Client: A phenylalanine sits between a glycine and a proline in a loop of my target, the fungal methyltransferase subunit Trm112. How does my antibody Fv meet it?
Target: MKLLTLNFLTCAVKSCKSTSASFPLHPKDCELVSDTLKSDPKLLFNILPRLDWSALSTTASELGFPGLPPSAPTKEELEANEKLFHDLHTLLLETHISEGSLVCANCGHSYKIKEGIANFLLPNHLV
Starting HC and LC: VH: QVQLVQSGAEVKKPGASVKVSCKASGYTFTNSAFHWVRQAPGQGLEWMGWIDAYDGKTNYAQKFQGRVTMTRDTSISTAYMELSRLRSDDTAVYYCARTMYLPGLEFFFTKFYWGQGTLVTVSS VL: DIQMTQSPSSLSASVGDRVTITCRASQSIDKYFNWYQQKPGKAPKLLIYAANILKSGVPSRFSGSGSGTDFTLTISSLQPEDFATYYCQQLYEPPLTFGQGTKVEIK

Structure prediction before any mutation:
């Protein structure tokens, strides 16, 4: 599961869908792996404005990287800084959670990640 | 799984050099920072420096400046530390440690992985 | 260079005791901070990274807290296998300095 995917996942428990605490899900006991992808500047520039950067900074810190800037870099900042561009490409597009869990801060439900796949199946009484 | 396997123990005479290897597996080698840390018998941990596996740039602790050389060979996923002009007080266990590095942000991921250590004994 | 000062340098405690080890950085290092356990003849074992994240496989009796300059490792109920030396490390900027260590002895 790509690190950026965490930025789009909310708790699937029915009672959580109306609360802000259902997002983000919080990584716990996670292992990261990295895959090399061909650089695609258009993809990265298209994704960045759609992210909740505060949630990304929080979850990246919980995965062991507390150093994300407090606000998203602009397209102009990334065009001027090739190293920063490559850092975000590595972090968002090439970095994956292979094993671990995602925990809802509202209800505490734990979603397991195994072989890079998050399991969002719930018992019927929670849907 | 991230694994670091270091070369075997060495015995050296004063004035010689030693080169310790650290073979890595588990994720993309070039996204890594490799740190070298030593521990003399009965002493604490001492950071020696690090190398960026992507471009080979190094940062050495001032104590070792001029005596240490850190290199890597990306084709075999291996980092190296060479310490020259050895003295008896260089007797220590030498560790490699690995994490992800983001050069534009200039920060290390805090989840470090450690090699098993290499004993280097310097005696006449 | 950022200095890391551990306290105490050694302690003796009984099985079941709550043990607290502190580490102070000479400047703010945010959460760029690790705790290690080292047993004689072994490599350092990462216990806690990013100040408060417990590494997988480490017993839940270990916890870390702090941000900025003051950091704490807590063992809630000391066990015989917790006899070791504990080190803190800052990862904010090179040189990535360690504290001098805290030796924990079990009575």
């Amino acid at each position: 599961m790509k690190l950026l995917t965490l930025n789009f996942l909310t708790c699937a428990v029915k009672s959580c869908k109306s609360t802000s605490a259902s997002f983000p899900l919080h990584p716990k006991d996670c292992e990261l792996v990295s895959d090399t992808l061909k650089s695609d500047p258009k993809l990265l520039f298209n994704i960045l404005p759609r992210l909740d950067w505060s949630a990304l900074s929080t979850t990246a810190s919980e995965l062991g990287f507390p150093g994300l800037p407090p606000s998203a870099p602009t397209k102009e900042e990334l065009e001027a800084n090739e190293k920063l561009f490559h850092d975000l490409h590595t972090l968002l597009l090439e970095t994956h959670i292979s094993e671990g869990s995602l925990v809802c801060a509202n209800c505490g439900h734990s979603y397991k990640i195994k072989e890079g796949i998050a399991n969002f199946l719930l018992p019927n009484h929670l849907v | 799984q991230v694994q670091l396997v270091q070369s075997g123990a060495e015995v050296k005479k004063p004035g010689a050099s030693v080169k310790v290897s650290c073979k890595a597996s588990g994720y993309t080698f070039t996204n890594s920072a490799f740190h070298w840390v030593r521990q003399a018998p009965g002493q604490g941990l001492e950071w020696m420096g690090w190398i960026d596996a992507y471009d080979g740039k190094t940062n050495y602790a001032q104590k070792f400046q001029g005596r240490v050389t850190m290199t890597r060979d990306t084709s075999i996923s291996t980092a190296y530390m060479e310490l020259s002009r050895l003295r008896s007080d260089d007797t220590a266990v030498y560790y490699c440690a690995r994490t992800m590095y983001l050069p534009g942000l200039e920060f290390f991921f805090t989840k470090f992985y450690w090699g098993q250590g290499t004993l280097v004994t310097v005696s006449s | 260079d950022i200095q890391m000062t551990q306290s105490p340098s050694s302690l003796s405690a009984s099985v079941g005791d709550r043990v607290t080890i502190t580490c102070r950085a000479s400047q703010s290092i945010d959460k760029y901070f690790n705790w290690y356990q080292q047993k004689p003849g072994k490599a350092p074992k990462l216990l806690i990274y990013a100040a408060n994240i417990l590494k997988s496989g480490v017993p839940s009796r270990f916890s870390g807290s702090g941000s900025g300059t003051d950091f704490t490792l807590t063992i809630s109920s000391l066990q015989p296998e917790d006899f070791a030396t504990y080190y803190c490390q800052q990862l904010y900027e090179p040189p990535l300095t360690f504290g001098q260590g805290t030796k924990v002895e079990i009575k």

Consultant: All structures and outcomes here are computed, with nothing measured in an assay. That residue is target F65, numbering each chain sequentially. HC F107 and F109, in CDR-H3, lie against it, while HC T110 hydrogen-bonds to the target's G64 backbone. Each trial is compared with the template, the best design so far.

Client: My colleague thinks LC Y32D binds more poorly than the start. Is that true?

Consultant: Yes, it is predicted to bind far more poorly. The CDR-L1 tyrosine rests on target P66 and G67 and hydrogen-bonds to the G67 backbone. With aspartate, no reliable pose emerges. A short, charged side chain probably makes a poor cover for proline.

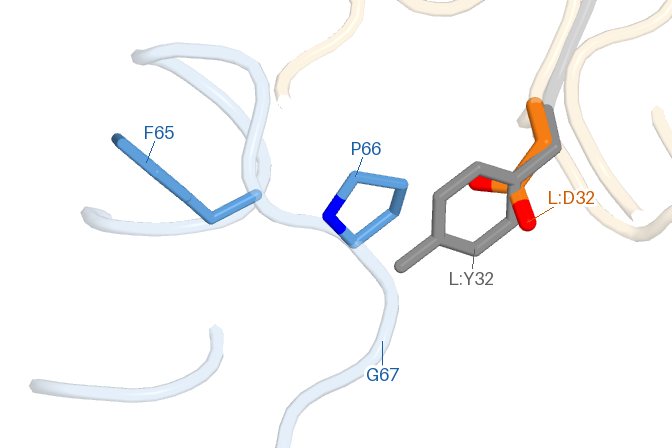
LC Y32D beside target F65, P66 and G67, with the old side chain gray, the new one orange and the target blue. These views use one predicted model apiece and draw its polar contacts as dashes; only those that persist from model to model count as bonds in the text.

Client: How do you rate HC M100Q?

Consultant: It probably outperforms the template. The CDR-H3 methionine has no consistent contact, whereas glutamine packs against target E31 and L32 and hydrogen-bonds to the C30 and L32 backbone. Its amide seems suited to the exposed edge of a strand. This becomes the template.

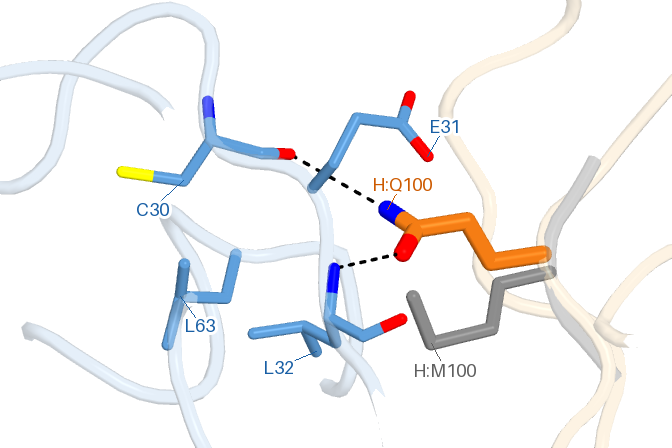
HC M100Q near target C30, E31, L32 and L63, with the old binder overlaid on the new pose.

Client: Is the interaction likely to be reinforced by HC F109M with LC Y49R?

Consultant: No, it is likely to be badly undermined. HC F109 sits against target L32, G64 and F65. LC Y49, a framework residue, packs against target E62 and G64 and hydrogen-bonds to the E62 backbone. The variant has no dependable pose. Losing either ring could be responsible.

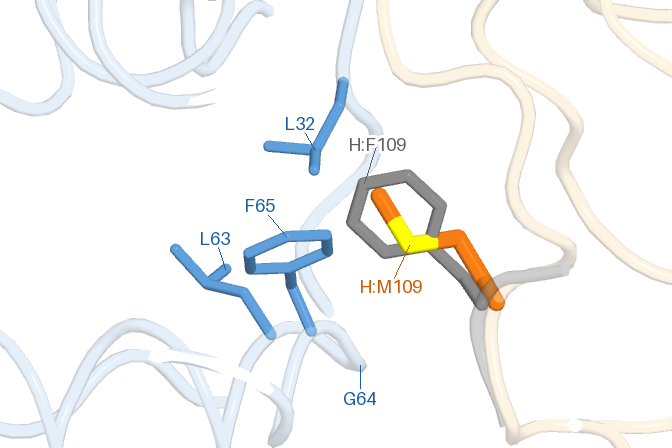
HC F109M with target L32, L63, G64 and F65.

Client: What do HC D55N and LC K31G together do to the strength of the complex?

Consultant: They strengthen it in the prediction, and both join the template. HC position 55, in CDR-H2, has no steady contact either way. LC K31 leans on target P66, which glycine only grazes. These contacts don't explain the gain, and neither substitution can be credited alone.

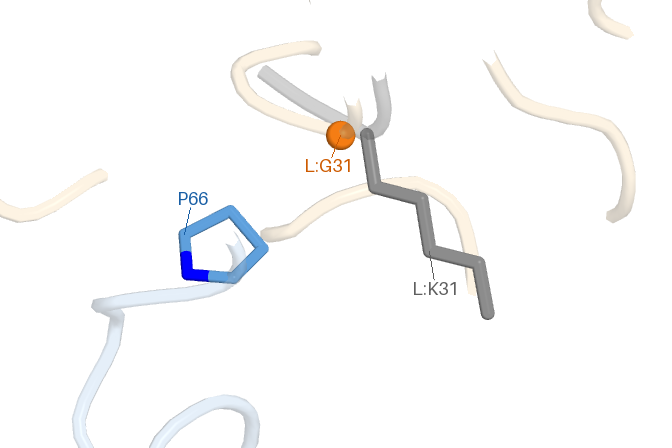
LC K31G next to target P66.

Client: Is my colleague right to expect poorer binding from HC L102Y with LC S56K?

Consultant: Yes, modelled binding is much poorer. HC L102, in CDR-H3, packs against the target's strand residues L32 and V33, while LC S56, in CDR-L2, brushes target K28 and D29. No convincing pose remains. Tyrosine may crowd the strand, but the lysine could also be at fault.

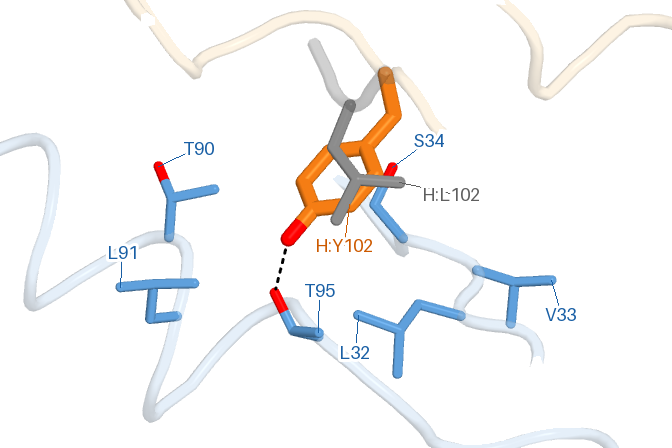
HC L102Y among target L32, V33, S34, T90, L91 and T95.

Client: Evaluate LC Y49W against the template.

Consultant: It probably underperforms by a wide margin. Tryptophan still reaches target E62 and G64 and adds L63, but the hydrogen bond to the E62 backbone goes, as does one from HC T110 to the G64 backbone. The larger ring, lacking the hydroxyl, may disturb the fit around this helix end.

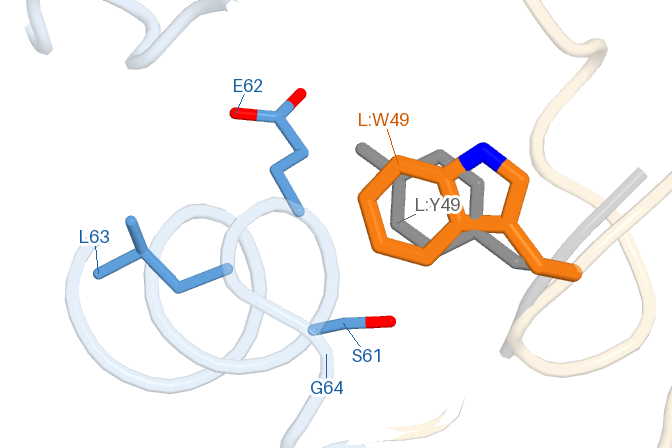
LC Y49W beside target S61, E62, L63 and G64.

Client: Would LC Y32L reinforce the interaction?

Consultant: No, it would likely undermine it. The template's tyrosine spans target F65, P66 and G67, while leucine reaches only P66. Hydrophobicity alone seems insufficient where a broad, flat face can cover the loop.

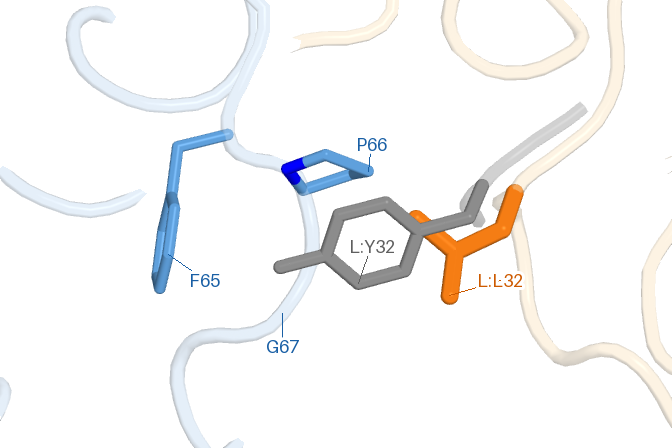
LC Y32L with target F65, P66 and G67.

Client: What does HC F107R do to the complex?

Consultant: It is predicted to strengthen it, making this the template. Phenylalanine packs against target F65 and K83, while arginine only skims F65. Neighbouring HC E106 gains a salt bridge to target K83, though it also nears the like-charged D87. Hydrogen bonds from HC Q100 to target C30 and HC G104 to target H86 disappear, along with LC I53's contact with target S61. CDR-H3 may settle differently, but these mixed changes give no clear cause.

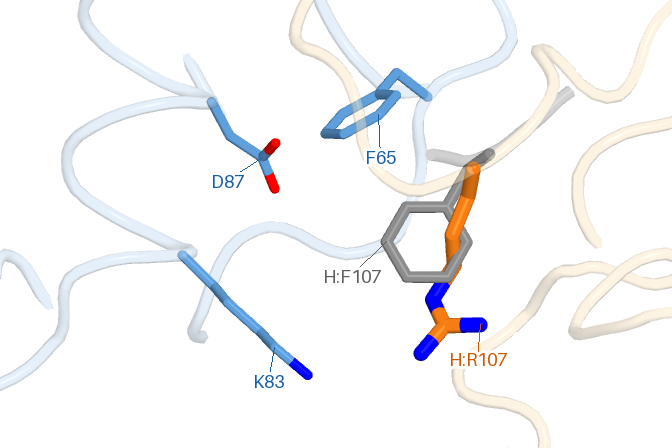
HC F107R near target F65, K83 and D87.

Client: My colleague suspects HC L102E weakens binding. Do you agree?

Consultant: Yes, the predicted loss is large. Leucine packs against target L32 and T95, and glutamate trades that for a hydrogen bond to S34. HC Q100 also leaves target E31, and the HC E106 salt bridge goes. A polar contact apparently cannot replace nonpolar packing here.

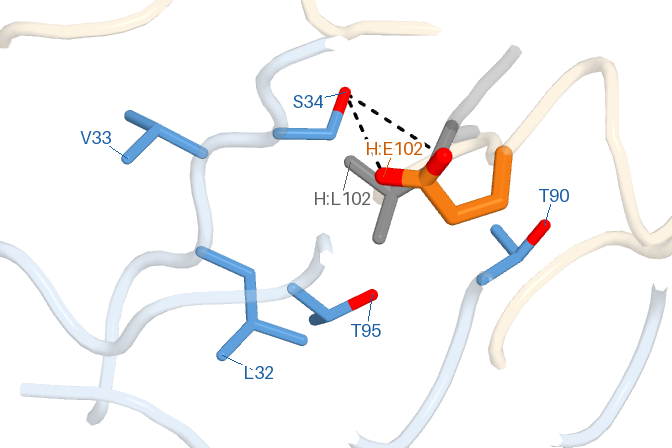
HC L102E among target L32, V33, S34, T90 and T95.

Client: How does HC F109W with HC Y113M compare?

Consultant: It probably falls far short of the template. HC F109 nestles against target L32, L63, G64 and F65. Tryptophan exchanges L32 for C30 and hydrogen-bonds to the L63 backbone, while HC L102 also loses target L32. Methionine gives up HC Y113's faint contact with target E31. The bigger ring may wedge the strand away, though this pairing cannot establish that.

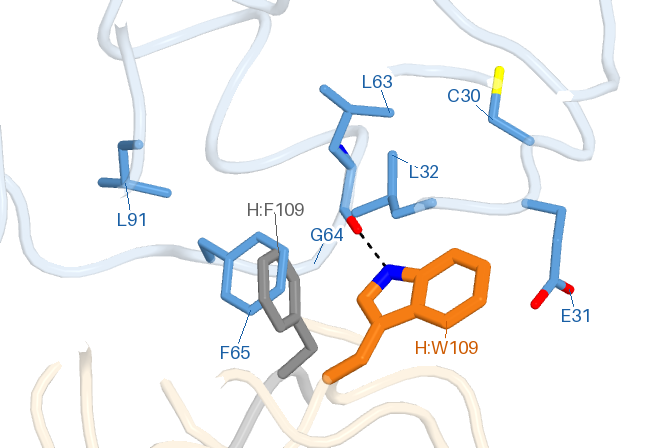
HC F109W with target C30, E31, L32, L63, G64, F65 and L91.

Client: Is HC F109H likely to reinforce the interaction?

Consultant: No, expect it to be severely undermined. Histidine keeps target L63 and F65 and hydrogen-bonds to the L63 backbone, but loses L32 and G64. HC L102 shifts from target L32 and T95 to F65, and HC R107 approaches the like-charged target K83. This hydrophobic hollow seems to suit phenylalanine's size and nonpolar ring.

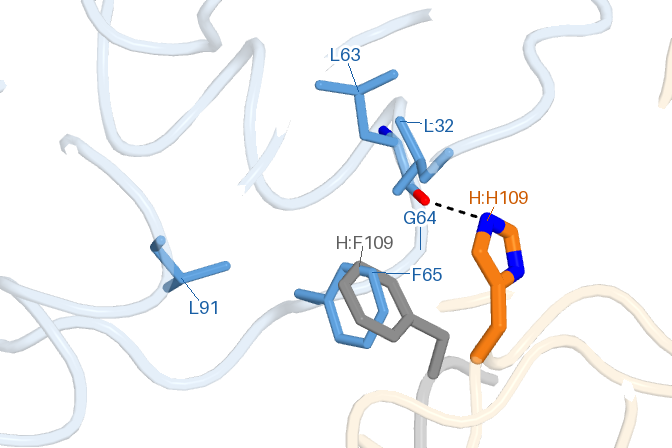
HC F109H with target L32, L63, G64, F65 and L91.

Client: What does LC D30Y do to binding strength?

Consultant: Nothing notable is predicted, so the template stays. The CDR-L1 aspartate hardly reaches target P66 and G67, and tyrosine makes no lasting contact, suggesting a peripheral position. The HC E106 salt bridge and HC L102's contact with target L32 also go, so neither looks indispensable alone.

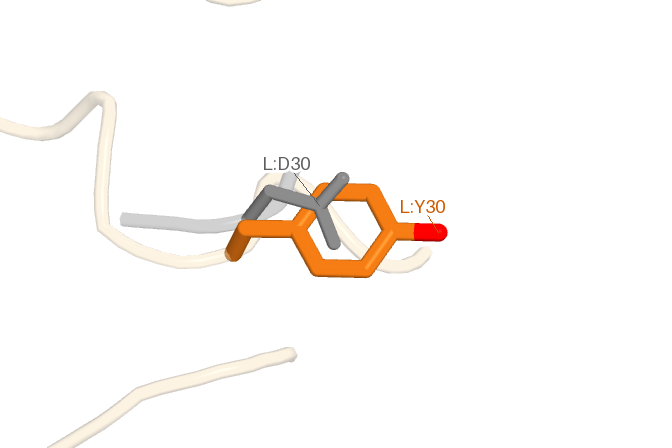
LC D30Y, with no target residue close enough to draw.

Client: My colleague believes LC Y49G binds more poorly. Your opinion?

Consultant: The prediction agrees: binding is weaker. Glycine gives up the tyrosine's packing on target E62 and G64 and its bond to the E62 backbone. HC T110 gains packing on target G64, evidently without compensating. Since tryptophan also falls short, tyrosine's particular shape and hydroxyl probably matter.

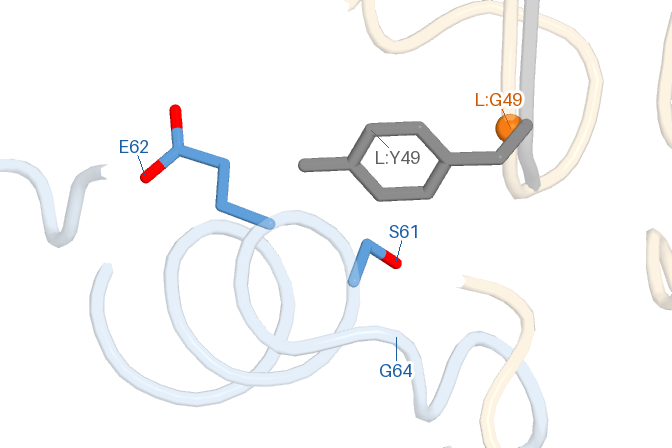
LC Y49G beside target S61, E62 and G64.

Client: How do you assess LC Y32W?

Consultant: It probably matches the template, which is kept. Tyrosine covers target P66 and G67 here, while tryptophan covers F65 and P66. HC F109 loses target L63, and HC G104 regains its bond to target H86. Set beside aspartate and leucine, this suggests a broad aromatic face is what counts.

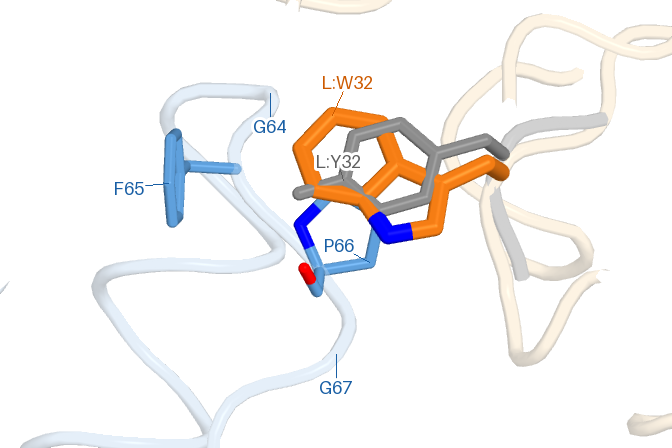
LC Y32W with target G64, F65, P66 and G67.

Client: Which design is best overall?

Consultant: The one carrying HC D55N, M100Q and F107R with LC K31G. It is predicted to bind far better than the start, with a confidently modelled interface.
Final HC and LC: VH: QVQLVQSGAEVKKPGASVKVSCKASGYTFTNSAFHWVRQAPGQGLEWMGWIDAYNGKTNYAQKFQGRVTMTRDTSISTAYMELSRLRSDDTAVYYCARTQYLPGLERFFTKFYWGQGTLVTVSS VL: DIQMTQSPSSLSASVGDRVTITCRASQSIDGYFNWYQQKPGKAPKLLIYAANILKSGVPSRFSGSGSGTDFTLTISSLQPEDFATYYCQQLYEPPLTFGQGTKVEIK

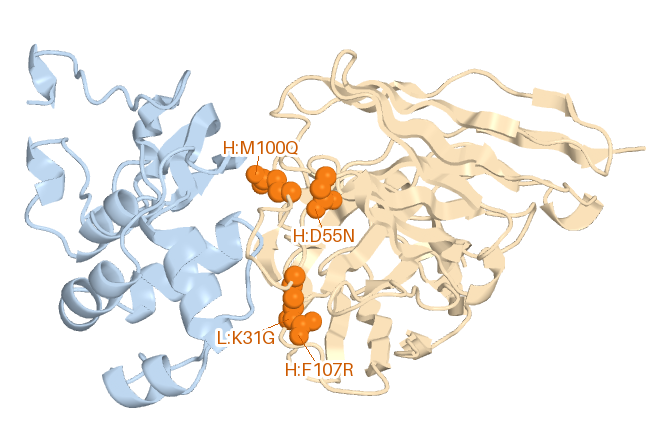
The final complex, with the target pale blue, the binder pale orange and side chains that differ from the start as orange spheres.

Client: So what does this target want from a binder?

Consultant: The predictions favor nonpolar and aromatic cover around its F65 loop: phenylalanine at HC 109, tyrosine or tryptophan at LC 32, and tyrosine at LC 49. Along the target's L32 strand, they favor glutamine at HC 100 for backbone hydrogen bonding and leucine at HC 102 for packing. Arginine is preferred to phenylalanine at HC 107.

Other modelled contacts go untested by substitution. HC T110 holds the target's G64 backbone, HC L105 packs against target F65, D87, T90 and L91, and HC R98 and K111 form salt bridges with target E31 and D29, respectively.

The predictions argue against acidic side chains at HC 102 or LC 32, shrinking LC 32, enlarging or removing the LC 49 ring, and trading HC F109's packing for a hydrogen bond.